# An antibody Fv against the FAD assembly factor SdhE

The starting design is an antibody Fv that sits across a largely helical face of SdhE, an FAD assembly factor from Alphaproteobacteria. Structures and outcomes here are computed rather than measured, so every statement about binding is a prediction drawn from a modelled interface.

Target: MTEPIELKRKRLLYRSKYCGNKEMDLILGTFAERNLETLSELQLNRYDELIRTPDLDLYDWIIGRKPVPPEFDHDVMKLLQAFKFYVERSESY

Starting design: VH: QVQLVQSGAEVKKPGASVKVSCKASGYSFDNYLIHWVRQAPGQGLEWMGWINPYLDVTNYTQMFQGRVTMTRDTSISTAYMEVSRLRSDDTAVYYCARPVPQQREHHSLDVWGKGTTVTVSS VL: QSALTQPPSASGSPGQSVTISCTGTSSDLDDDEPYSWYQQHPGKAPKLMIYEDSKRPSGVPDRFSGSKSGNTASLTVSGLQAEDEADYYCSSLTVDDKVVFGGGTKLTVL

This is the structural model for those sequences.
Amino acid sequence: MTEPIELKRKRLLYRSKYCGNKEMDLILGTFAERNLETLSELQLNRYDELIRTPDLDLYDWIIGRKPVPPEFDHDVMKLLQAFKFYVERSESY
Amino acid sequence: QVQLVQSGAEVKKPGASVKVSCKASGYSFDNYLIHWVRQAPGQGLEWMGWINPYLDVTNYTQMFQGRVTMTRDTSISTAYMEVSRLRSDDTAVYYCARPVPQQREHHSLDVWGKGTTVTVSS
Amino acid sequence: QSALTQPPSASGSPGQSVTISCTGTSSDLDDDEPYSWYQQHPGKAPKLMIYEDSKRPSGVPDRFSGSKSGNTASLTVSGLQAEDEADYYCSSLTVDDKVVFGGGTKLTVL
Repeated sequence: MTEPIELKRKRLLYRSKYCGNKEMDLILGTFAERNLETLSELQLNRYDELIRTPDLDLYDWIIGRKPVPPEFDHDVMKLLQAFKFYVERSESY
Repeated sequence: QVQLVQSGAEVKKPGASVKVSCKASGYSFDNYLIHWVRQAPGQGLEWMGWINPYLDVTNYTQMFQGRVTMTRDTSISTAYMEVSRLRSDDTAVYYCARPVPQQREHHSLDVWGKGTTVTVSS
Repeated sequence: QSALTQPPSASGSPGQSVTISCTGTSSDLDDDEPYSWYQQHPGKAPKLMIYEDSKRPSGVPDRFSGSKSGNTASLTVSGLQAEDEADYYCSSLTVDDKVVFGGGTKLTVL
């Protein structure tokens, strides 16, 4: 069954904010609040696939500690990597 | 090594409240949700909700609307679940559980407490 | 729970294989959500046997396998042993992030 785009945005926002470890909830939650409303459906699907990966791997890809796998090296990953300067100011959350 | 230790059995009368504790050890309490699941005698598993311990945010099943409260004390790595206005059909074993590590969206629960039996009778 | 449907019972003889199904029957379930499986012996807490449709936690023997096709997840227990006699529950997430369990299947080893 295909999920309506409005419901997908709500689900992705909720999972970004509340469903992982402390550091990744901060990073993904803040990113989602600022970006999910403007992402295309393709970009939402790419984001959905990313946040289903282990939080520790995703964190390492975002901060550049590990190389991004080719299947995830797309525009949404680049948006997340560019967002990383906000991570360095985590206390301002 | 990783474990969840639950408080002991409770016997309550209808209309009372019960608060069950779940003490975590062997891992970083702040980094994992705590789920609560109950099981009435002879019945299946029923998810009640989860708490995010570092944000103090909860997600409850709608069946328990207004009757369940999940809290925690991070200084002692302990989660709590309270059910108010108890009825006889709240008689169950109440479990706390933690998800598999490194899983954001999968609430696959790999560490379980032994359960707390709550009996509600006149 | 009506959202995930399991047969109430299953049986097999030692050494045989048994497959337990779990079918999502509600529009509240997303086809993309992974399934997990739990084993529960009487008086014990559930034990996670399968997550992400087909992955086994450490310590779960490889005679337990999981798969998913569409809205139906399957748990296969091969090489049945007496200790496999237990209740089995599937689980998944709704689109609004509630956990759902199937009604359970009692597996009897004959």

Binder residues carry H: or L: for the heavy or light chain, and target residues have no prefix. Numbering runs sequentially along each chain rather than following an antibody scheme.

CDR-H2 gathers around Tyr14 and Tyr18, while CDR-H1 meets Asn21 and Lys22. From CDR-H3, H:Arg104 reaches Asp25 and Asp55. The light chain lies along the N-terminal stretch and presents acidic side chains to Arg11, Arg15 and Arg52.

## H:Asn52His/L:Asp97Ile

H:Asn52, in CDR-H2, hydrogen-bonds to Asp25 and the Tyr18 backbone. L:Asp97, in CDR-L3, lies against Tyr14 and forms a salt bridge with Arg15. With both replaced, the modelled interface improves, and this variant becomes the current lead.

The histidine keeps the bond to Asp25 and rests against Tyr18. The isoleucine gives up the salt bridge but touches Tyr14, Tyr18 and Cys19. Covering this aromatic patch plausibly repays the lost charge pair, though the two mutations cannot be credited separately.

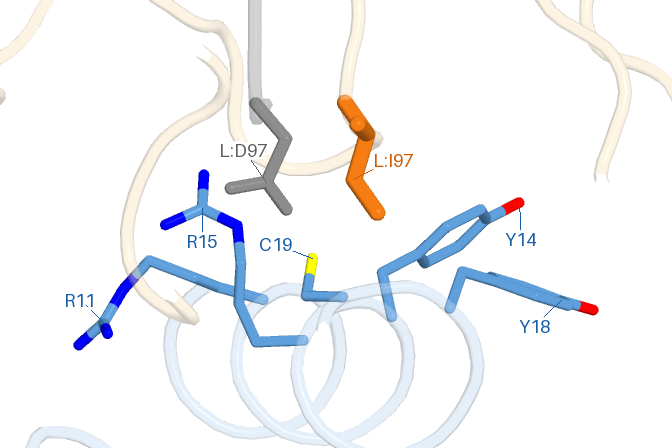
L:Asp97Ile beside Tyr14, Arg15, Tyr18 and Cys19, with the old side chain gray, the new one orange and target residues blue. Dashes in these pictures mark polar contacts in a single prediction; only those that persist from model to model count as bonds in the text.

## H:His107Gln/L:Asp30Glu/L:Ile97Asn

H:His107 in CDR-H3 touches Cys19, L:Asp30 in CDR-L1 sits near the like-charged Glu3, and L:Ile97 covers the tyrosine patch. The combination is predicted to weaken binding.

The variant has no reliable pose, so its contacts cannot be read. A polar amide on the patch is one possible cause.

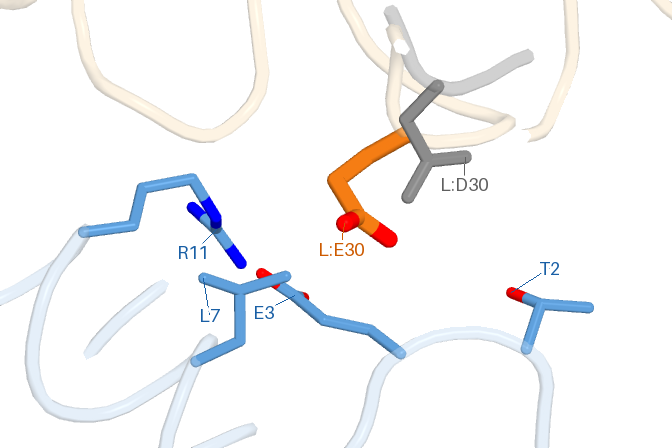
L:Asp30Glu with Glu3, Leu7 and Arg11.

## H:Asp30Thr/H:His52Tyr/H:Arg104Thr

H:Asp30 in CDR-H1 pairs with Lys22, and H:His52 contacts Tyr18 and Asp25. H:Arg104 bridges Asp25 and Asp55, hydrogen-bonds to the backbone of Arg15 and Ser16, and lies against Cys19, Leu28 and Ile51. Here the modelled interface deteriorates sharply.

No dependable placement emerges. Threonine has neither the reach nor the charge of arginine, which makes H:104 the likeliest source of trouble.

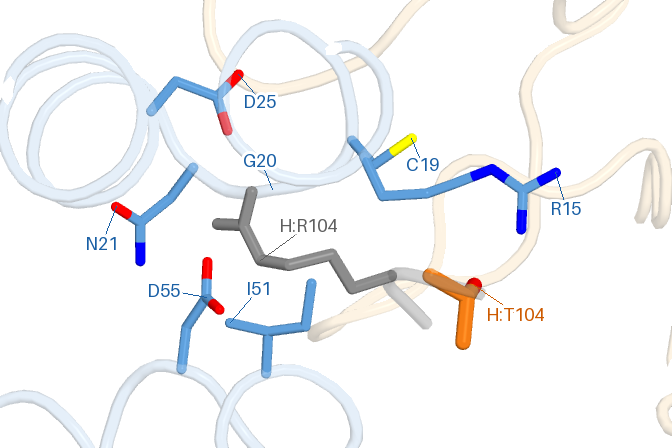
H:Arg104Thr, with the variant laid onto the earlier design's pose, near Cys19, Asp25, Ile51 and Asp55.

## H:Asn31Asp/H:His52Asn/L:Ile97Asn

H:Asn31 touches Asn21 and hydrogen-bonds to the Lys22 backbone. The other mutations replace the histidine and isoleucine that flank Tyr18. Predicted binding weakens.

H:Asp31 only grazes the target, and H:Asn52 bonds to the Tyr18 backbone but misses Asp25. L:Asn97 keeps Tyr14 and bonds to Arg15, yet leaves Tyr18 and Cys19. The new polar contacts apparently do not make up for those surrendered.

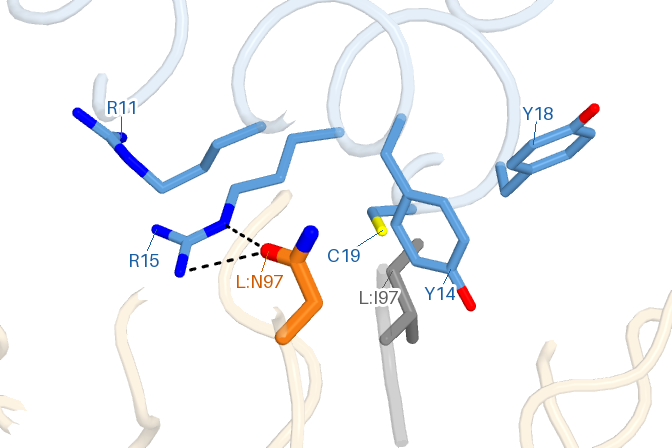
L:Ile97Asn among Tyr14, Arg15, Tyr18 and Cys19.

## H:Gln103Ile/H:Arg104Asp/L:Ile97Val

H:Gln103 just brushes Cys19, its neighbour H:Arg104 holds both target aspartates, and L:Ile97 sits on the tyrosines. This variant is predicted to bind far more weakly.

Its position on the target is uncertain. In the lead's pose, an aspartate at H:104 would face an already acidic site, so repulsion is a reasonable suspect.

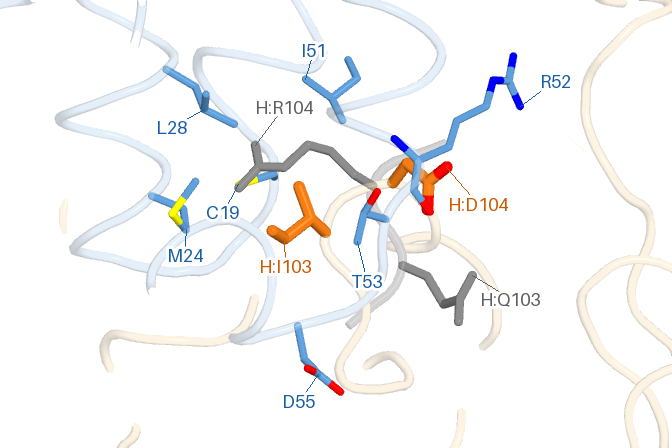
H:Arg104Asp and H:Gln103Ile near Cys19, Leu28, Ile51 and Asp55.

## H:Glu105Gly/L:Leu29Phe

H:Glu105 rests against Arg52 and makes a backbone hydrogen bond to Arg15, while L:Leu29 in CDR-L1 has no lasting target contact. The pair is predicted to strengthen binding and is carried forward in the current lead.

The contacts do not explain the gain: the glycine barely meets Arg15, and the phenylalanine makes no steady contact either. Glycine may let the loop relax beside H:Arg104, or phenylalanine may support CDR-L1 from within.

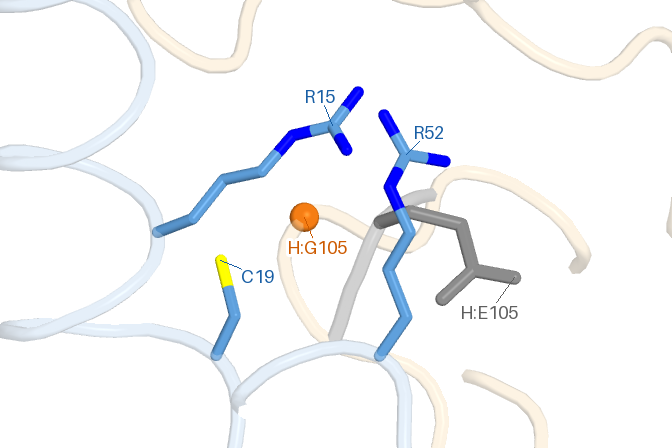
H:Glu105Gly with Arg15, Cys19 and Arg52.

## H:Tyr54Met/L:Asp30Ser/L:Val95Gln

H:Tyr54 in CDR-H2 lies against Lys22. L:Asp30, still close to Glu3, forms a salt bridge with Arg11 in this lead, and L:Val95 in CDR-L3 nestles against Leu7, Lys10 and Arg11. A large deterioration of the modelled interface follows.

The model cannot place the variant with confidence. Losing a ring, a charge pair and a small hydrophobic contact together may loosen both ends of the footprint.

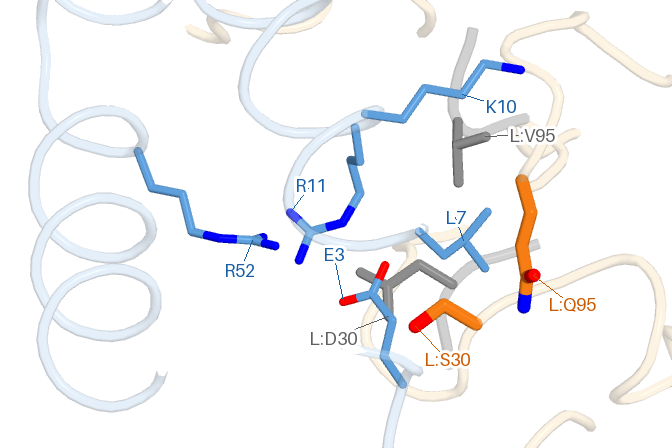
L:Val95Gln and L:Asp30Ser, with the variant laid onto the earlier design's pose, near Glu3, Leu7, Lys10 and Arg11.

## H:Arg104Met/L:Asp30Gly

These mutations replace the arginine that pairs with Asp25 and Asp55 and the aspartate that pairs with Arg11. Predicted binding falls steeply.

The pose is unresolved. Methionine could imitate the arginine's aliphatic stem against Leu28 and Ile51, but offers no charge or hydrogen-bond donors. That suggests length alone is insufficient, although the glycine may contribute to the loss.

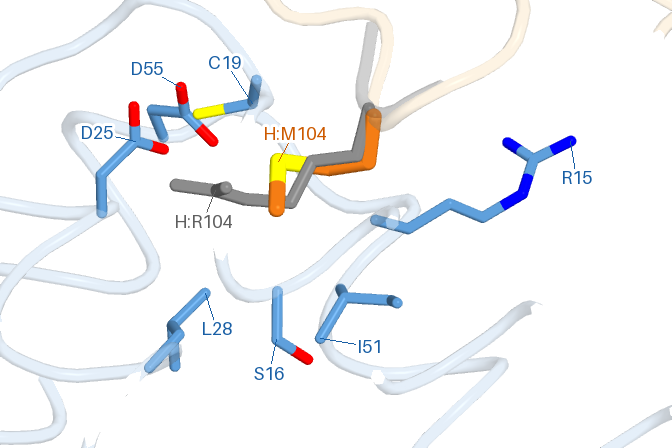
H:Arg104Met surrounded by Arg15, Ser16, Asp25, Leu28, Ile51 and Asp55.

## H:Asp56Gly/H:His107Gln/L:Lys98Gln

In the current lead, none of H:Asp56 in CDR-H2, H:His107 or L:Lys98 in CDR-L3 holds a steady contact with SdhE. The modelled interface improves, and all three mutations pass into the current lead.

H:Gln107 skims Cys19, the other two stay clear, and the salt bridge from H:Asp30 to Lys22 disappears. The benefit is probably indirect, perhaps through loop shape or the removal of a positive charge from a loop facing a basic helix. H:His107Gln also appeared in an earlier losing variant, which shows how little a combined result says about one mutation.

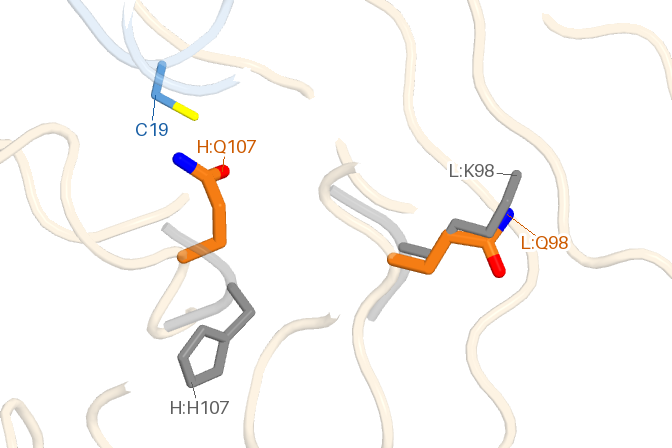
H:His107Gln and L:Lys98Gln, with Cys19 drawn.

## H:Asp30Arg/H:Gln107Arg

H:Asp30 now simply rests against Lys22, and H:Gln107 lies at the edge of Cys19. With arginine at both positions, the modelled interface deteriorates markedly.

H:Arg107 packs against Cys19 and bonds to its backbone, whereas H:Arg30 loses hold of the target. Added positive charge probably suits this lysine- and arginine-rich face poorly, despite the new hydrogen bond.

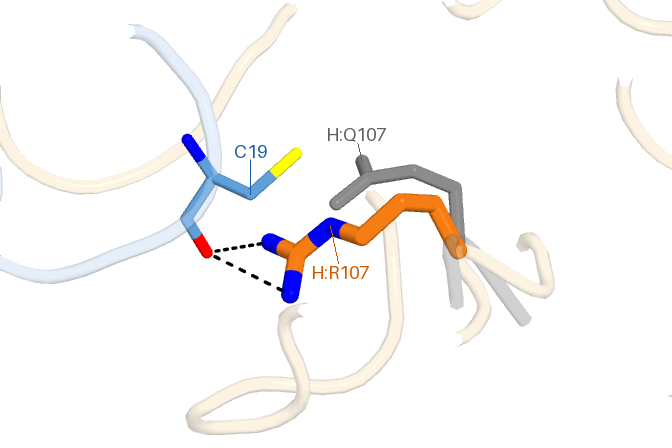
H:Gln107Arg next to Cys19.

## H:Val57Leu/L:Asp96Glu

H:Val57 in CDR-H2 touches Tyr18, and L:Asp96 in CDR-L3 touches Tyr14. Lengthening both is predicted to weaken binding.

Each keeps its tyrosine, and the glutamate even adds a salt bridge with Lys10, so the contacts leave the loss unexplained. An exposed charge pair between flexible side chains may be worth little.

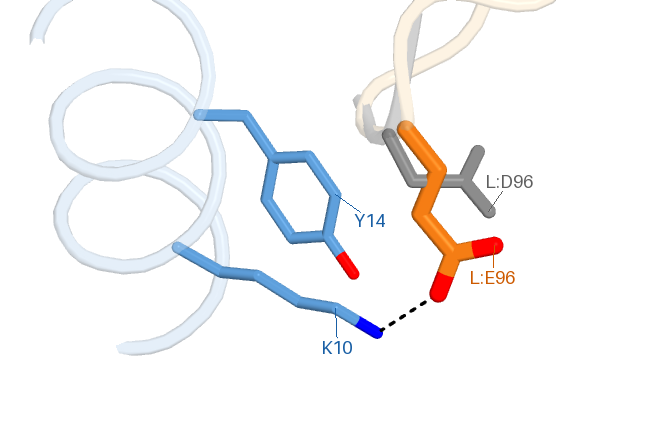
L:Asp96Glu with Lys10 and Tyr14.

## L:Asp30Glu/L:Ile97Gly

L:Asp30 lies against Glu3, and L:Ile97 spans Tyr14, Tyr18 and Cys19. The result is a much poorer modelled interface.

The glutamate remains near Glu3's negative charge, while the glycine scarcely reaches Tyr14. Nearby, L:Asp96 loses Tyr14 and L:Thr94 loses its backbone bond to Arg15. Removing the isoleucine side chain seems both to uncover the patch and to unsettle CDR-L3.

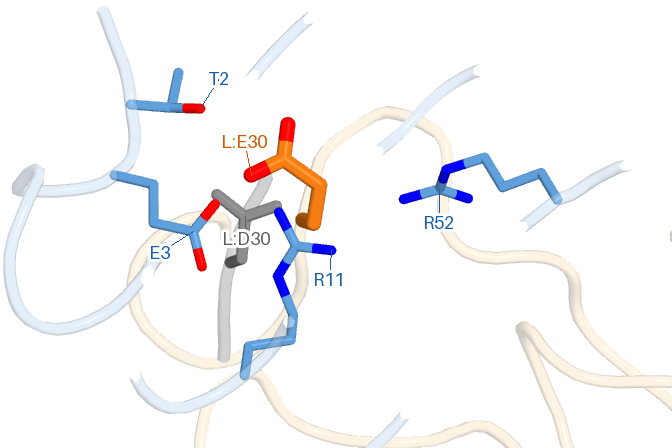
L:Asp30Glu with Glu3, Arg11 and Arg52.

## H:Asn31Glu/H:Tyr54Gln/L:Leu93Gln

H:Asn31 bonds to the Lys22 backbone, H:Tyr54 lies across Lys22 and Leu26, and L:Leu93 in CDR-L3 leans on Arg15. The modelled interface deteriorates.

H:Glu31 loses the hydrogen bond and approaches the like-charged Glu23. H:Gln54 keeps Lys22 but not Leu26, L:Gln93 hardly touches Arg15, and L:Ile97 slips off Tyr18 and Cys19. Thinner packing and local repulsion could both contribute.

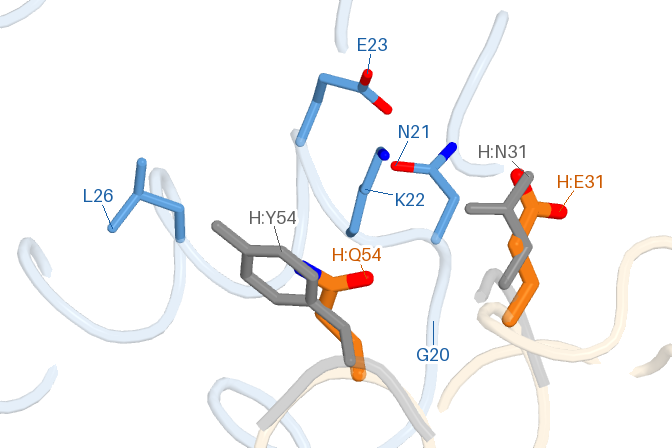
H:Asn31Glu and H:Tyr54Gln near Asn21, Lys22, Glu23 and Leu26.

## H:Arg104Glu/L:Val95Leu

H:Arg104 occupies its site between Asp25 and Asp55. L:Val95 contacts Leu7, Lys10 and Arg11, and makes a backbone bond to Arg15. Binding is predicted to weaken greatly.

The model finds no settled arrangement. Charge reversal beside the aspartates is the more obvious explanation, though leucine might also crowd the helix.

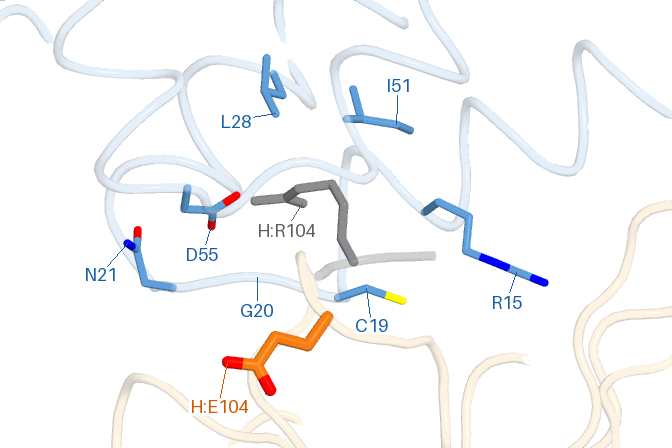
H:Arg104Glu, with the variant laid onto the earlier design's pose, near Arg15, Leu28, Ile51 and Asp55.

## H:Tyr54Arg/L:Asp31Ser/L:Ile97Leu

H:Tyr54 covers Lys22 and Leu26, L:Asp31 in CDR-L1 touches Met1 and bonds to its backbone, and L:Ile97 fills the tyrosine patch. The modelled interface deteriorates substantially.

H:Arg54 forms a salt bridge with Asp25, but H:His52 loses its bond to that residue, so one partner may simply displace another. L:Ser31 lets go of Met1. L:Leu97 meets Lys10 and Tyr14 instead of reaching Tyr18 and Cys19, hinting that shape matters here as well as hydrophobicity.

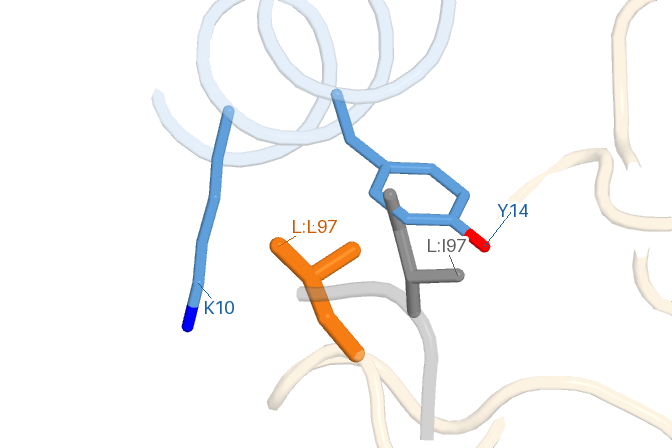
L:Ile97Leu, with the old binder laid onto the new pose, beside Lys10 and Tyr14.

## The final design

The best design carries H:Asn52His/H:Asp56Gly/H:Glu105Gly/H:His107Gln and L:Leu29Phe/L:Asp97Ile/L:Lys98Gln. It is predicted to bind far better than the start, with moderate confidence in the modelled interface.

Final design: VH: QVQLVQSGAEVKKPGASVKVSCKASGYSFDNYLIHWVRQAPGQGLEWMGWIHPYLGVTNYTQMFQGRVTMTRDTSISTAYMEVSRLRSDDTAVYYCARPVPQQRGHQSLDVWGKGTTVTVSS VL: QSALTQPPSASGSPGQSVTISCTGTSSDFDDDEPYSWYQQHPGKAPKLMIYEDSKRPSGVPDRFSGSKSGNTASLTVSGLQAEDEADYYCSSLTVDIQVVFGGGTKLTVL

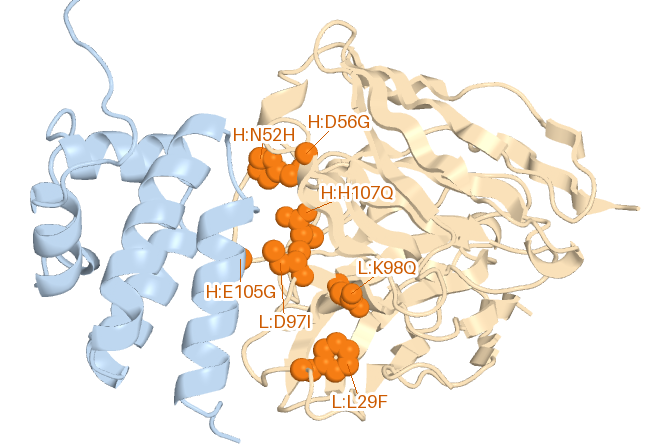
The whole final complex, with the target pale blue, the binder pale orange and side chains that differ from the start as orange spheres.

## What SdhE wants from a binder

The predictions most consistently favor arginine at H:104, with its charge paired to Asp25 and Asp55 and its stem against Cys19, Leu28 and Ile51. Every variant replacing it fares far worse, though each carries other mutations too.

Around Tyr14 and Tyr18 they favor close packing: isoleucine at L:97, supported by H:Trp50, H:Leu55 and H:Val57, and a histidine at H:52 that also bonds to Asp25. At the margins, the better designs keep a neutral amide at H:31 for the Lys22 backbone, an aromatic ring at H:54 over Lys22 and Leu26, and a compact valine at L:95 against Leu7. L:Glu33 supplies an acidic partner for Arg11 and Arg15.

The predictions argue against acids at H:104 or H:31, extra arginines at the rim, and polar or tiny residues on the tyrosine patch. A new salt bridge alone does not ensure a better modelled interface, while changes at positions with little direct contact can accompany predicted gains.